A phenylalanine on a helix marked the site examined here, on a glyoxalase/fosfomycin resistance/dioxygenase domain-containing protein from Actinomycetes. With a histidine and three leucines it formed a largely nonpolar patch, beside a strand whose backbone was open to hydrogen bonding. The binder was a nanobody of 126 residues.

Target sequence: MDASLDLVVLYTEQVEACREFYAHLGLPLVAEKHGDGPLHHAAVLANGTVVEIYPGTAGRTTDRLRLAFTVAAAADLPAGTHRLEDPDGRVVIVTAR

Starting nanobody: QVQLVETGGGLVQPGGSLRLSCTASGFPFFFNSLRWVRQAPGKGLEWLSGISSLGTSTTYADSVKGRFTISRDNAKNTLYLQMNSLQPDDTAVYFCAAPDTSNLDAESGDDVYGYWGQGTQVTVSS

Backbone model:
């Protein structure tokens, strides 16, 4: 039995900034709302892992977390491996190809 | 290939204002934080201000808080510093700084700004 990662939720006070950052990387974020819960965003990655950008409040955010992605290269993100920094100051390692 | 070019320096009277610009190329500007730093004659480097990757978080040294404003325009790959109420003690060469994105082991909060421009001179004198 091999483990797999099914879901990661980033709780942030900066939902729109984080949405824009990760969408610009190529994550296919879609706005979602479930019942009376807040508006948030979810992306299903190529391997089936879900990444969510979800509203948090002061003292109730994900805070420090390091993630790595493989994405398509672009003019402002050339092929290679990059250390990036998201709007909340998280290190994001990205391999663009 | 990384290039940072500061402009907008000059001579100004005390109480005056200047707006500095820093145009960047050759690194993923959109995805990273940026800083302004200065060096007064015969002094060490002084960190002044930082801004997050989408401009939603800003920080300032106490010496400039309330007088200087950092901003960025990601469409133009340009960082700005609006400097108001300038005083003779603000005389310095001003640099913008960008992170070395090839340093994959650096943690958030490390001082790993490895790319610097050549600077622009600001002189505040009556």
């Amino acid at each position: 039995m091999d483990a797999s990662l099914d879901l990661v939720v980033l709780y942030t006070e900066q939902v729109e900034a984080c949405r824009e950052f990760y969408a610009h990387l190529g994550l296919p974020l879609v706005a979602e709302k479930h019942g009376d819960g807040p508006l948030h965003h979810a992306a299903v990655l190529a391997n089936g892992t879900v990444v969510e950008i979800y509203p948090g409040t002061a003292g109730r955010t994900t805070d420090r977390l390091r993630l790595a992605f493989t994405v398509a290269a672009a003019a402002d993100l050339p092929a290679g491996t990059h250390r990036l920094e998201d709007p909340d100051g998280r290190v994001v390692i990205v391999t663009a190809r | 290939q990384v290039q940072l070019v500061e402009t907008g320096g000059g001579l100004v009277q005390p109480g005056g204002s200047l707006r500095l610009s820093c145009t960047a190329s050759g690194f993923p500007f959109f995805f990273n934080s940026l800083r302004w730093v200065r060096q007064a004659p015969g002094k060490g480097l002084e960190w002044l201000s930082g801004i997050s990757s989408l401009g939603t978080s800003t920080t300032y040294a106490d010496s400039v808080k309330g007088r200087f404003t950092i901003s960025r325009d990601n469409a133009k790959n340009t960082l700005y510093l609006q400097m108001n109420s300038l005083q003779p003690d603000d005389t310095a060469v001003y640099f913008c700084a960008a992170p070395d994105t090839s340093n994959l082991d650096a943690e958030s909060g490390d001082d790993v700004y490895g790319y610097w421009g050549q600077g622009t001179q600001v002189t505040v004198s009556s």

Residues are numbered sequentially along each chain, not by an antibody scheme. Every structure was a prediction, and every change in binding was computed from such structures, not measured.

At the start, the binder's CDR1 loop set Phe31 against the target's Phe21, His24, Leu25, Leu77 and Leu84. CDR2 lay against the helix around the target's Ala17 and Phe21, while CDR3 followed the strand at Arg83 and reached the target's Arg64 and Arg66. Each variant was made from, and compared with, the best design so far, called the baseline.

## N32I/S57H

The swaps N32I/S57H, in CDR1 and CDR2, were predicted to be harmless but no help, and the baseline stayed. The binder's Asn32 had hydrogen-bonded to the backbone of the target's Glu85, whereas isoleucine rested against neighbouring Leu84, perhaps an even trade. Histidine at 57, like serine, only grazed the target's Gln14.

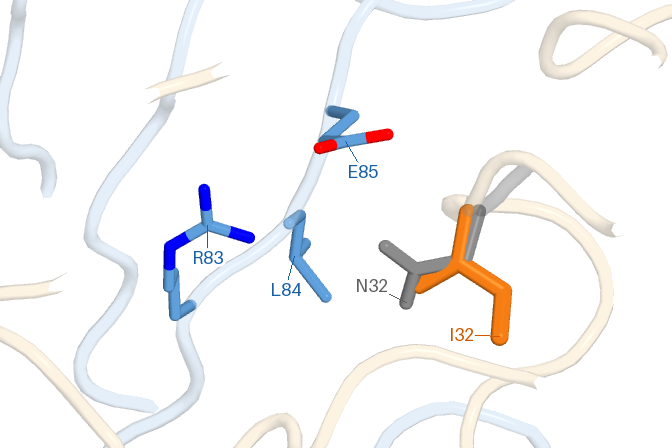
N32I is shown with the old side chain in gray, the new in orange, and the target's Arg83, Leu84 and Glu85 in blue. Dashes in these pictures mark polar contacts in a single prediction; some don't hold up in repeat predictions, and the text doesn't count them.

## P28G/F30D

With P28G/F30D in CDR1, the nanobody was predicted to bind far worse. Pro28 had touched the target's Leu84, and Phe30 the target's Glu20 and His24, but the variant could not be placed reliably. Glycine may have loosened the loop, or aspartate may have been repelled by Glu20. Neither swap was kept.

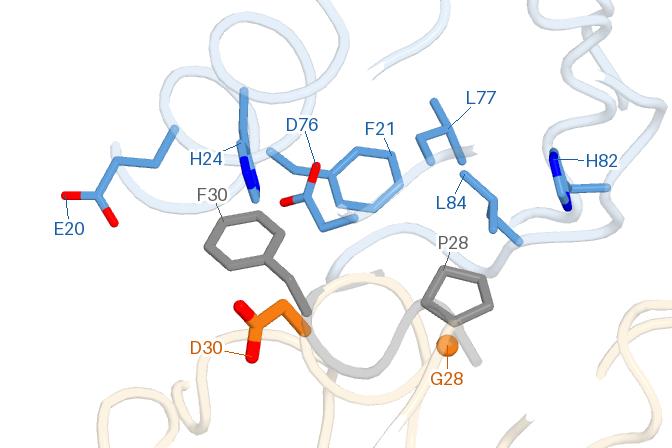
P28G/F30D is shown with target residues including Glu20, His24 and Leu84.

## G109F

G109F, in CDR3, left predicted binding about the same and was not adopted. Glycine had made no lasting contact, and the new ring reached the target's Val91. However, the binder's Ala106 lost its backbone hydrogen bond to the target's Arg66 and its packing against Arg83, and the binder's Glu107 lost its backbone bond to Arg83. Gain and losses may have cancelled.

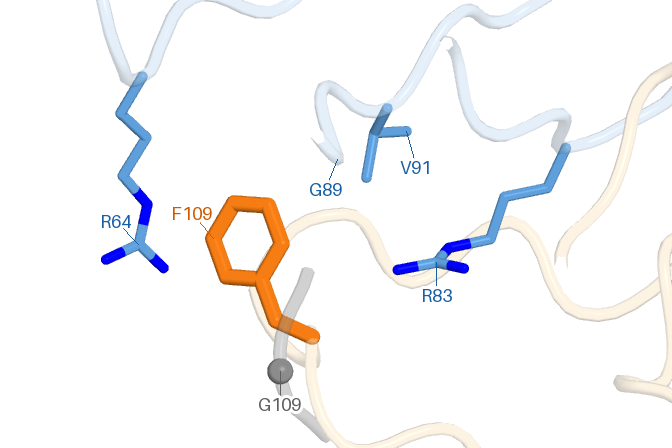
G109F is shown with the target's Arg64, Arg83, Gly89 and Val91.

## F30L

The calculation disfavored F30L in CDR1, so phenylalanine stayed. Its ring had spanned the target's Glu20 and His24, while leucine reached only His24. The binder's Phe31 gained contact with the target's Asp76, but Asn32 lost its bond to the target's Glu85, and Leu54 parted from the target's Ala17. A broad, flat ring seemed to cover this helix better than a branched chain.

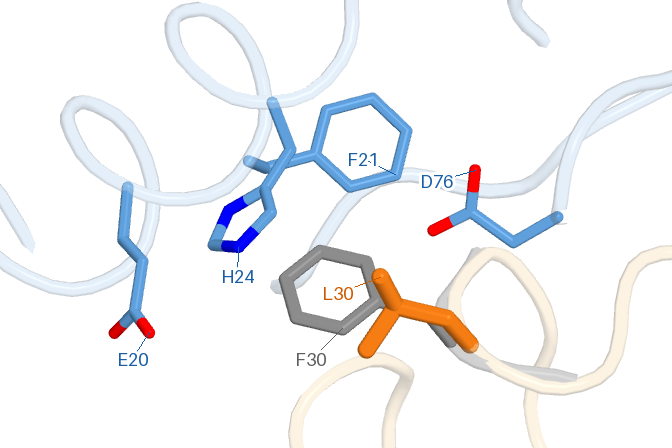
F30L is shown with the target's Glu20, Phe21, His24 and Asp76.

## S57R/S108D

The variant S57R/S108D was predicted to bind better and became the baseline. In CDR2, where serine had only brushed the target's Gln14, Arg57 lay against it and formed salt bridges with the target's Glu13 and Asp88. In CDR3, Asp108 gave up serine's hydrogen bond to the backbone of the target's Gly89 for salt bridges with Arg64 and Arg66 and packing against Arg64 and Val91.

Elsewhere in the binder, Ser52 met the target's Pro87, Leu54 left the target's Ala17, and Glu107 lost its bridge to Arg66. Each swap put a charge beside opposite charges, a plausible source of the gain, though neither was tested alone.

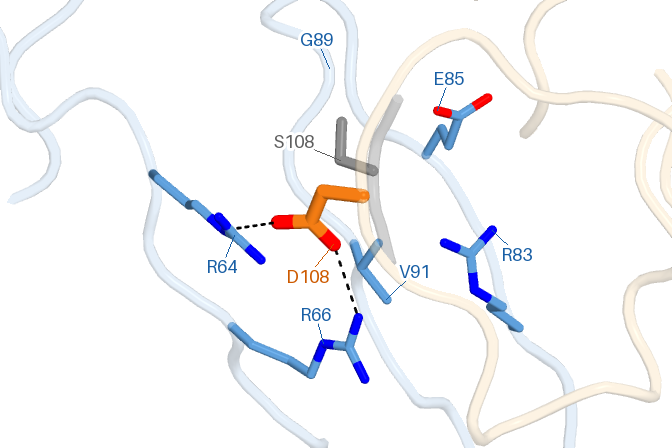
S108D is shown with target residues including Arg64, Arg66, Gly89 and Val91.

## S33P/S52R

S33P/S52R was predicted to be helpful, and both swaps were carried forward. In CDR1, Pro33 packed against the target's Glu85, to which serine had hydrogen-bonded. In CDR2, Ser52 had touched the target's Pro87, while the longer arginine lay along Asp88 and bonded to its backbone.

The binder's Leu54 regained the target's Ala17, although Asn32 lost its bond to Glu85 and Asp108 its contact with the target's Val91. Proline may have steadied its loop, and arginine readily donates hydrogen bonds to carbonyls, but their shares could not be separated.

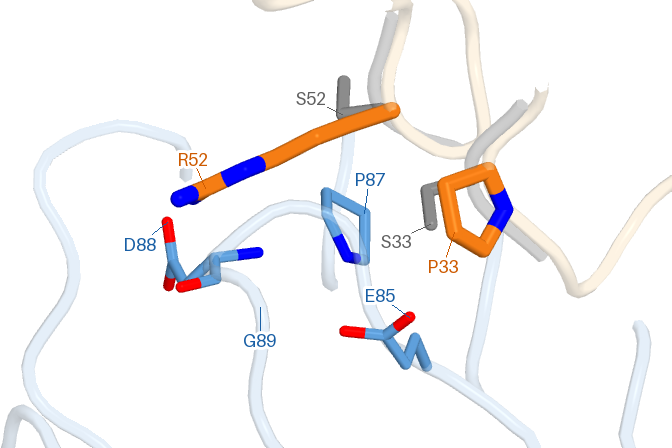
S33P/S52R is shown with the target's Glu85, Pro87, Asp88 and Gly89.

## F30L in a different background

Applied to this baseline, F30L was predicted to bind worse and was dropped. Here both phenylalanine and leucine touched the target's His24. The variant even added contacts, from the binder's Pro28 to the target's Leu77 and His82 and from the binder's Phe31 to the target's Asp76. The contacts therefore did not explain the loss.

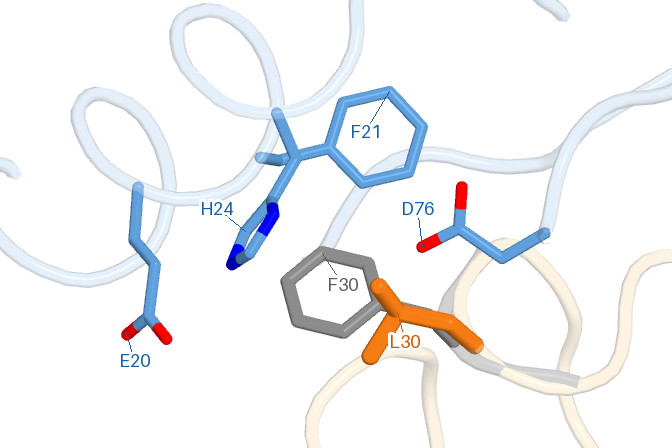
F30L is shown beside Glu20, Phe21, His24 and Asp76 of the target.

## N32Y/P33D

The adjacent CDR1 swaps N32Y/P33D were strongly disfavored by the calculation and set aside. Tyr32 touched the target's Leu84, as asparagine did in the baseline. Asp33, however, replaced proline's packing on the target's Glu85 with a negative charge close to that carboxylate.

The binder's Arg52 gained a salt bridge to Glu85 and CDR3 gained backbone hydrogen bonds, but Phe31 and Arg52 lost their bonds to the target's backbone, and Pro28 left Leu84. Charge repulsion was a likely cause, though tyrosine's bulk may have contributed.

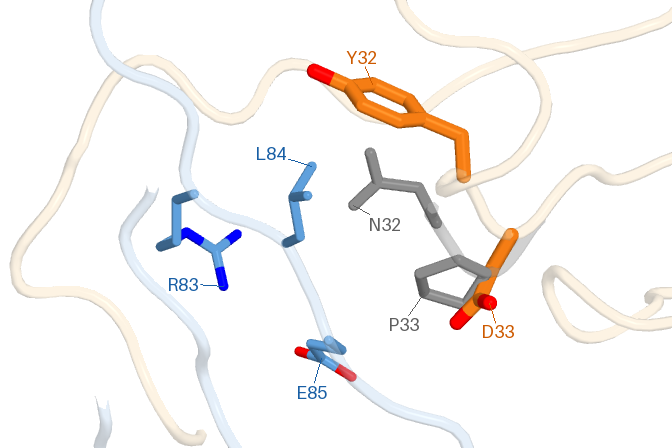
N32Y/P33D is shown with the target's Arg83, Leu84 and Glu85.

## F30R/V112L

Together, F30R/V112L were predicted to be very harmful, and the baseline stood. Arg30 kept the ring's contact with the target's His24, adding a hydrogen bond to it and a salt bridge to Asp76. In CDR3, Leu112 settled against the target's Arg83, which valine had scarcely reached. The binder's Pro28 also gained contacts, while Asp108 lost its packing against the target's Arg64.

These mostly added contacts did not account for so large a loss. One possibility was that stripping water from arginine cost more than its new bonds repaid.

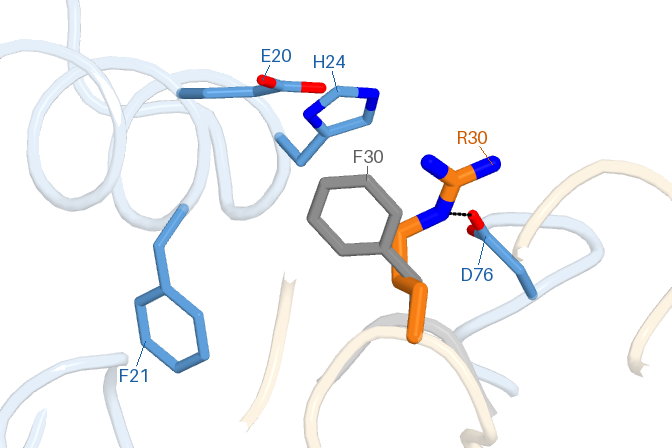
F30R is shown with the target's Glu20, Phe21, His24 and Asp76.

## S53N

The single CDR2 swap S53N gave a variant predicted to bind far worse, so serine remained. Ser53 had sat against the target's Phe21 and hydrogen-bonded to the backbone of both Glu85 and Asp86. Asparagine kept the first two contacts and touched the target's Pro87, but lost the Asp86 bond.

Although the binder's Arg52 gained a bridge to Glu85, Phe31 lost its backbone bond to that residue, and the binder's Pro28 and Asn32 both left the target's Leu84. The larger side chain probably did not fit without displacing CDR1.

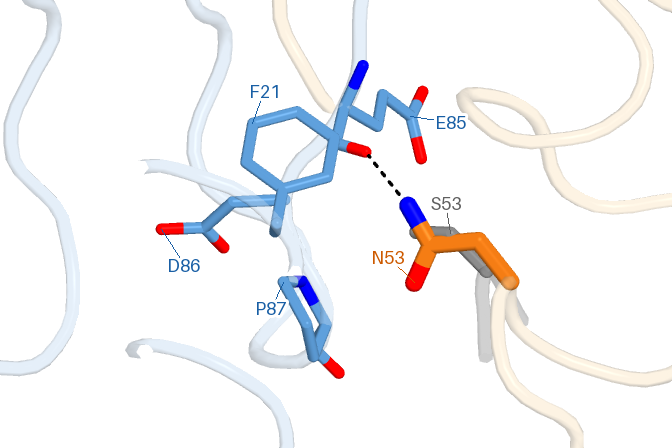
S53N is shown with the target's Phe21, Glu85, Asp86 and Pro87.

## F31I

F31I, in CDR1, was heavily disfavored by the calculation and discarded. Phe31 had nestled among the target's Phe21, His24, Leu25, Leu77 and Leu84, with its backbone bonded to that of Glu85. With isoleucine, no dependable arrangement of the complex emerged. Nonpolar character alone was apparently insufficient without the reach and shape of a ring.

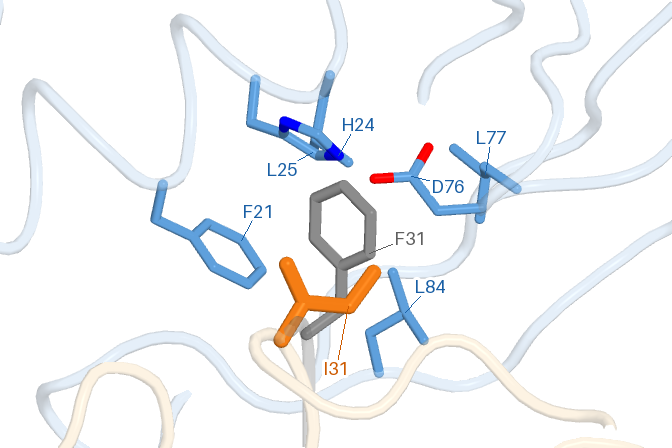
F31I is shown with target residues including Phe21, His24, Leu25, Leu77 and Leu84.

## F30H/R57N

The pair F30H/R57N was predicted to be very harmful and was not retained. Histidine preserved the contact of position 30 with the target's His24. Asn57 hydrogen-bonded to the target's Gln14, replacing arginine's packing there and its salt bridge to Glu13, and the binder's Leu104 gained a backbone bond to the target's Arg66. The lost charge pair, the more polar ring, or both could have been responsible.

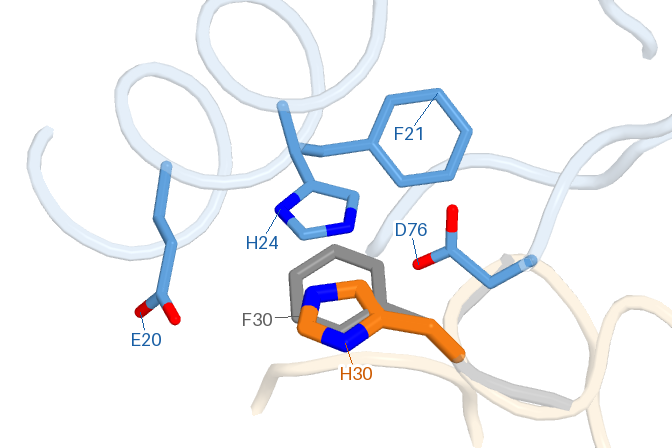
F30H is shown with the target's Glu20, Phe21, His24 and Asp76.

## L54V

L54V, in CDR2, was favored by the calculation and entered the baseline. Valine kept leucine's contacts with the target's Ala17, Phe21 and Pro87 and gave up the one with Glu20. Elsewhere, the binder's Phe30 reached Phe21, Arg52 bonded to the backbone of the target's Pro87, and the backbone of Leu104 bonded to the target's Arg66. The shorter side chain may have let the surrounding loops seat more closely.

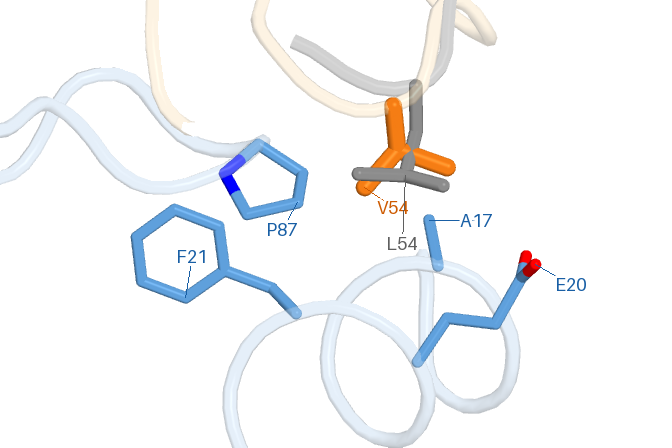
L54V is shown with the target's Ala17, Glu20, Phe21 and Pro87.

## T56M/A106E

The variant T56M/A106E was predicted to bind worse and went no further. In CDR2, Thr56 had hydrogen-bonded to the target's Gln14 and rested on Ala17, whereas methionine only skimmed them. In CDR3, Glu106 kept alanine's backbone bond to the target's Arg83 but lost the packing there and the bond to Arg66. The binder's Glu107 recovered its bridge to Arg66, which seemingly did not make up for the close fit of two small residues.

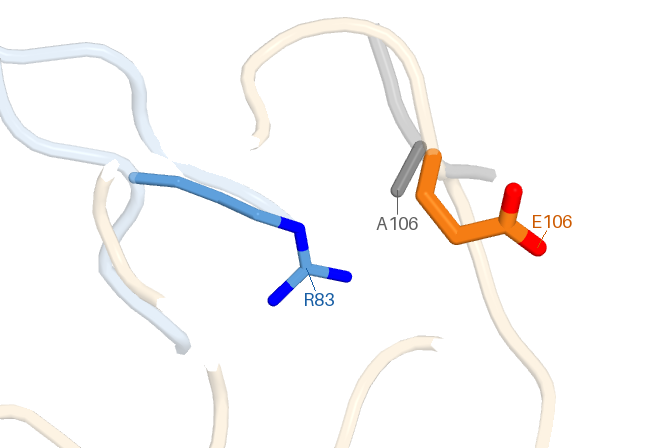
A106E is shown with the target's Arg83.

## F31Y

F31Y was predicted to be harmless, with no clear gain, so the baseline kept phenylalanine. Tyrosine retained all the contacts of this CDR1 ring and added a hydrogen bond to the backbone of the target's His24. The patch appeared to have room for a hydroxyl, whose bond may merely have replaced one to water.

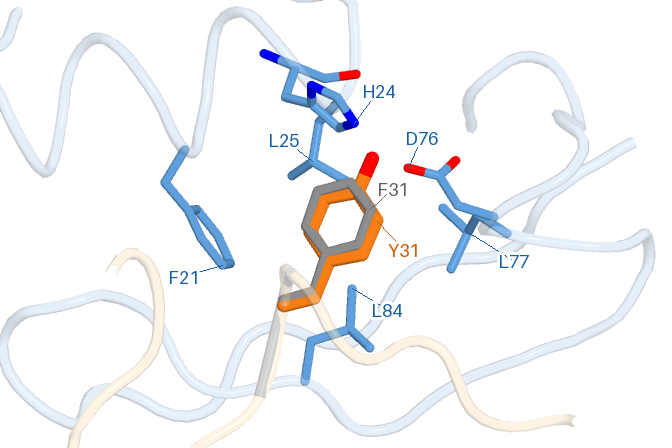
F31Y is shown with target residues including Phe21, His24, Leu25, Leu77 and Leu84.

## S53Y/L104D

With S53Y/L104D, predicted binding was far worse, and neither swap was kept. Ser53 had fitted between the target's Phe21 and the backbone of Glu85 and Asp86, while Leu104 in CDR3 had covered the target's Thr81, His82 and Arg83. The variant yielded no trustworthy complex. Crowding by tyrosine would agree with the asparagine result, but the loss of leucine's nonpolar surface could also have mattered.

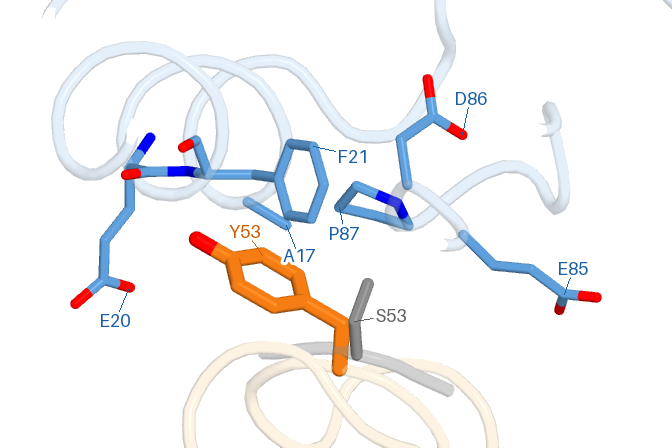
S53Y is shown with target residues including Phe21, Glu85, Asp86 and Pro87.

## F31E/D105P

F31E/D105P was strongly disfavored by the calculation, leaving the baseline unchanged. Phe31 had filled the nonpolar patch, whereas Asp105 in CDR3 had hardly touched the target's Arg66. The variant's position on the target was too uncertain to assign contacts. A carboxylate among leucines was the likelier problem, although proline might also have distorted CDR3.

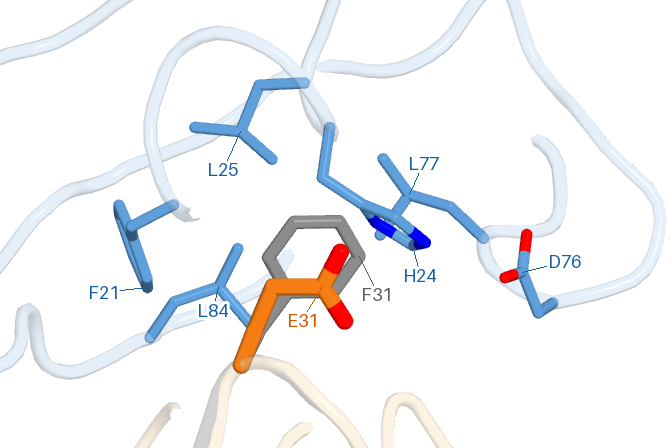
F31E is shown with target residues including Phe21, Leu25, Asp76, Leu77 and Leu84.

## The resulting design

The best design overall carried S33P/S52R/L54V/S57R/S108D. It was predicted to bind far better than the starting nanobody, and its interface was modelled with confidence.

Final nanobody: QVQLVETGGGLVQPGGSLRLSCTASGFPFFFNPLRWVRQAPGKGLEWLSGIRSVGTRTTYADSVKGRFTISRDNAKNTLYLQMNSLQPDDTAVYFCAAPDTSNLDAEDGDDVYGYWGQGTQVTVSS

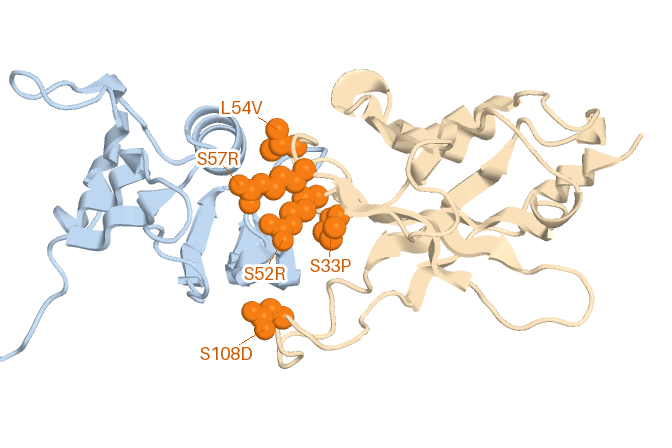
The whole final complex is shown with the target in pale blue, the binder in pale orange, and the side chains that differ from the start as orange spheres.

## What the target asked of a binder

The predictions favored an aromatic ring at binder position 31, either phenylalanine or tyrosine, in the patch around the target's Phe21. Beside it they preferred phenylalanine at 30, against the target's His24. In CDR2 they favored compact residues: serine at 53, bonded to the target's backbone, and valine over leucine at 54. The binder's Thr101, Leu104 and Ala106 held CDR3 along the strand around the target's Arg83, though none was tested alone.

Around this core, the calculation favored the binder's Pro33 together with Arg52, and Arg57 together with Asp108. These placed arginines toward the target's acidic loops and a carboxylate toward its Arg64. In the final model Asp108 still bridged to Arg64, while Arg57 retained only its packing on the target's Gln14.

The predictions argued against removing either CDR1 ring or enlarging Ser53. On the evidence of paired swaps, they also argued against an acid beside the target's Glu85 and against longer side chains at binder positions 56 and 106. Added contacts alone were a poor guide to predicted binding, which seemed to depend more on preserving the fit around the target's Phe21 and the adjoining strand.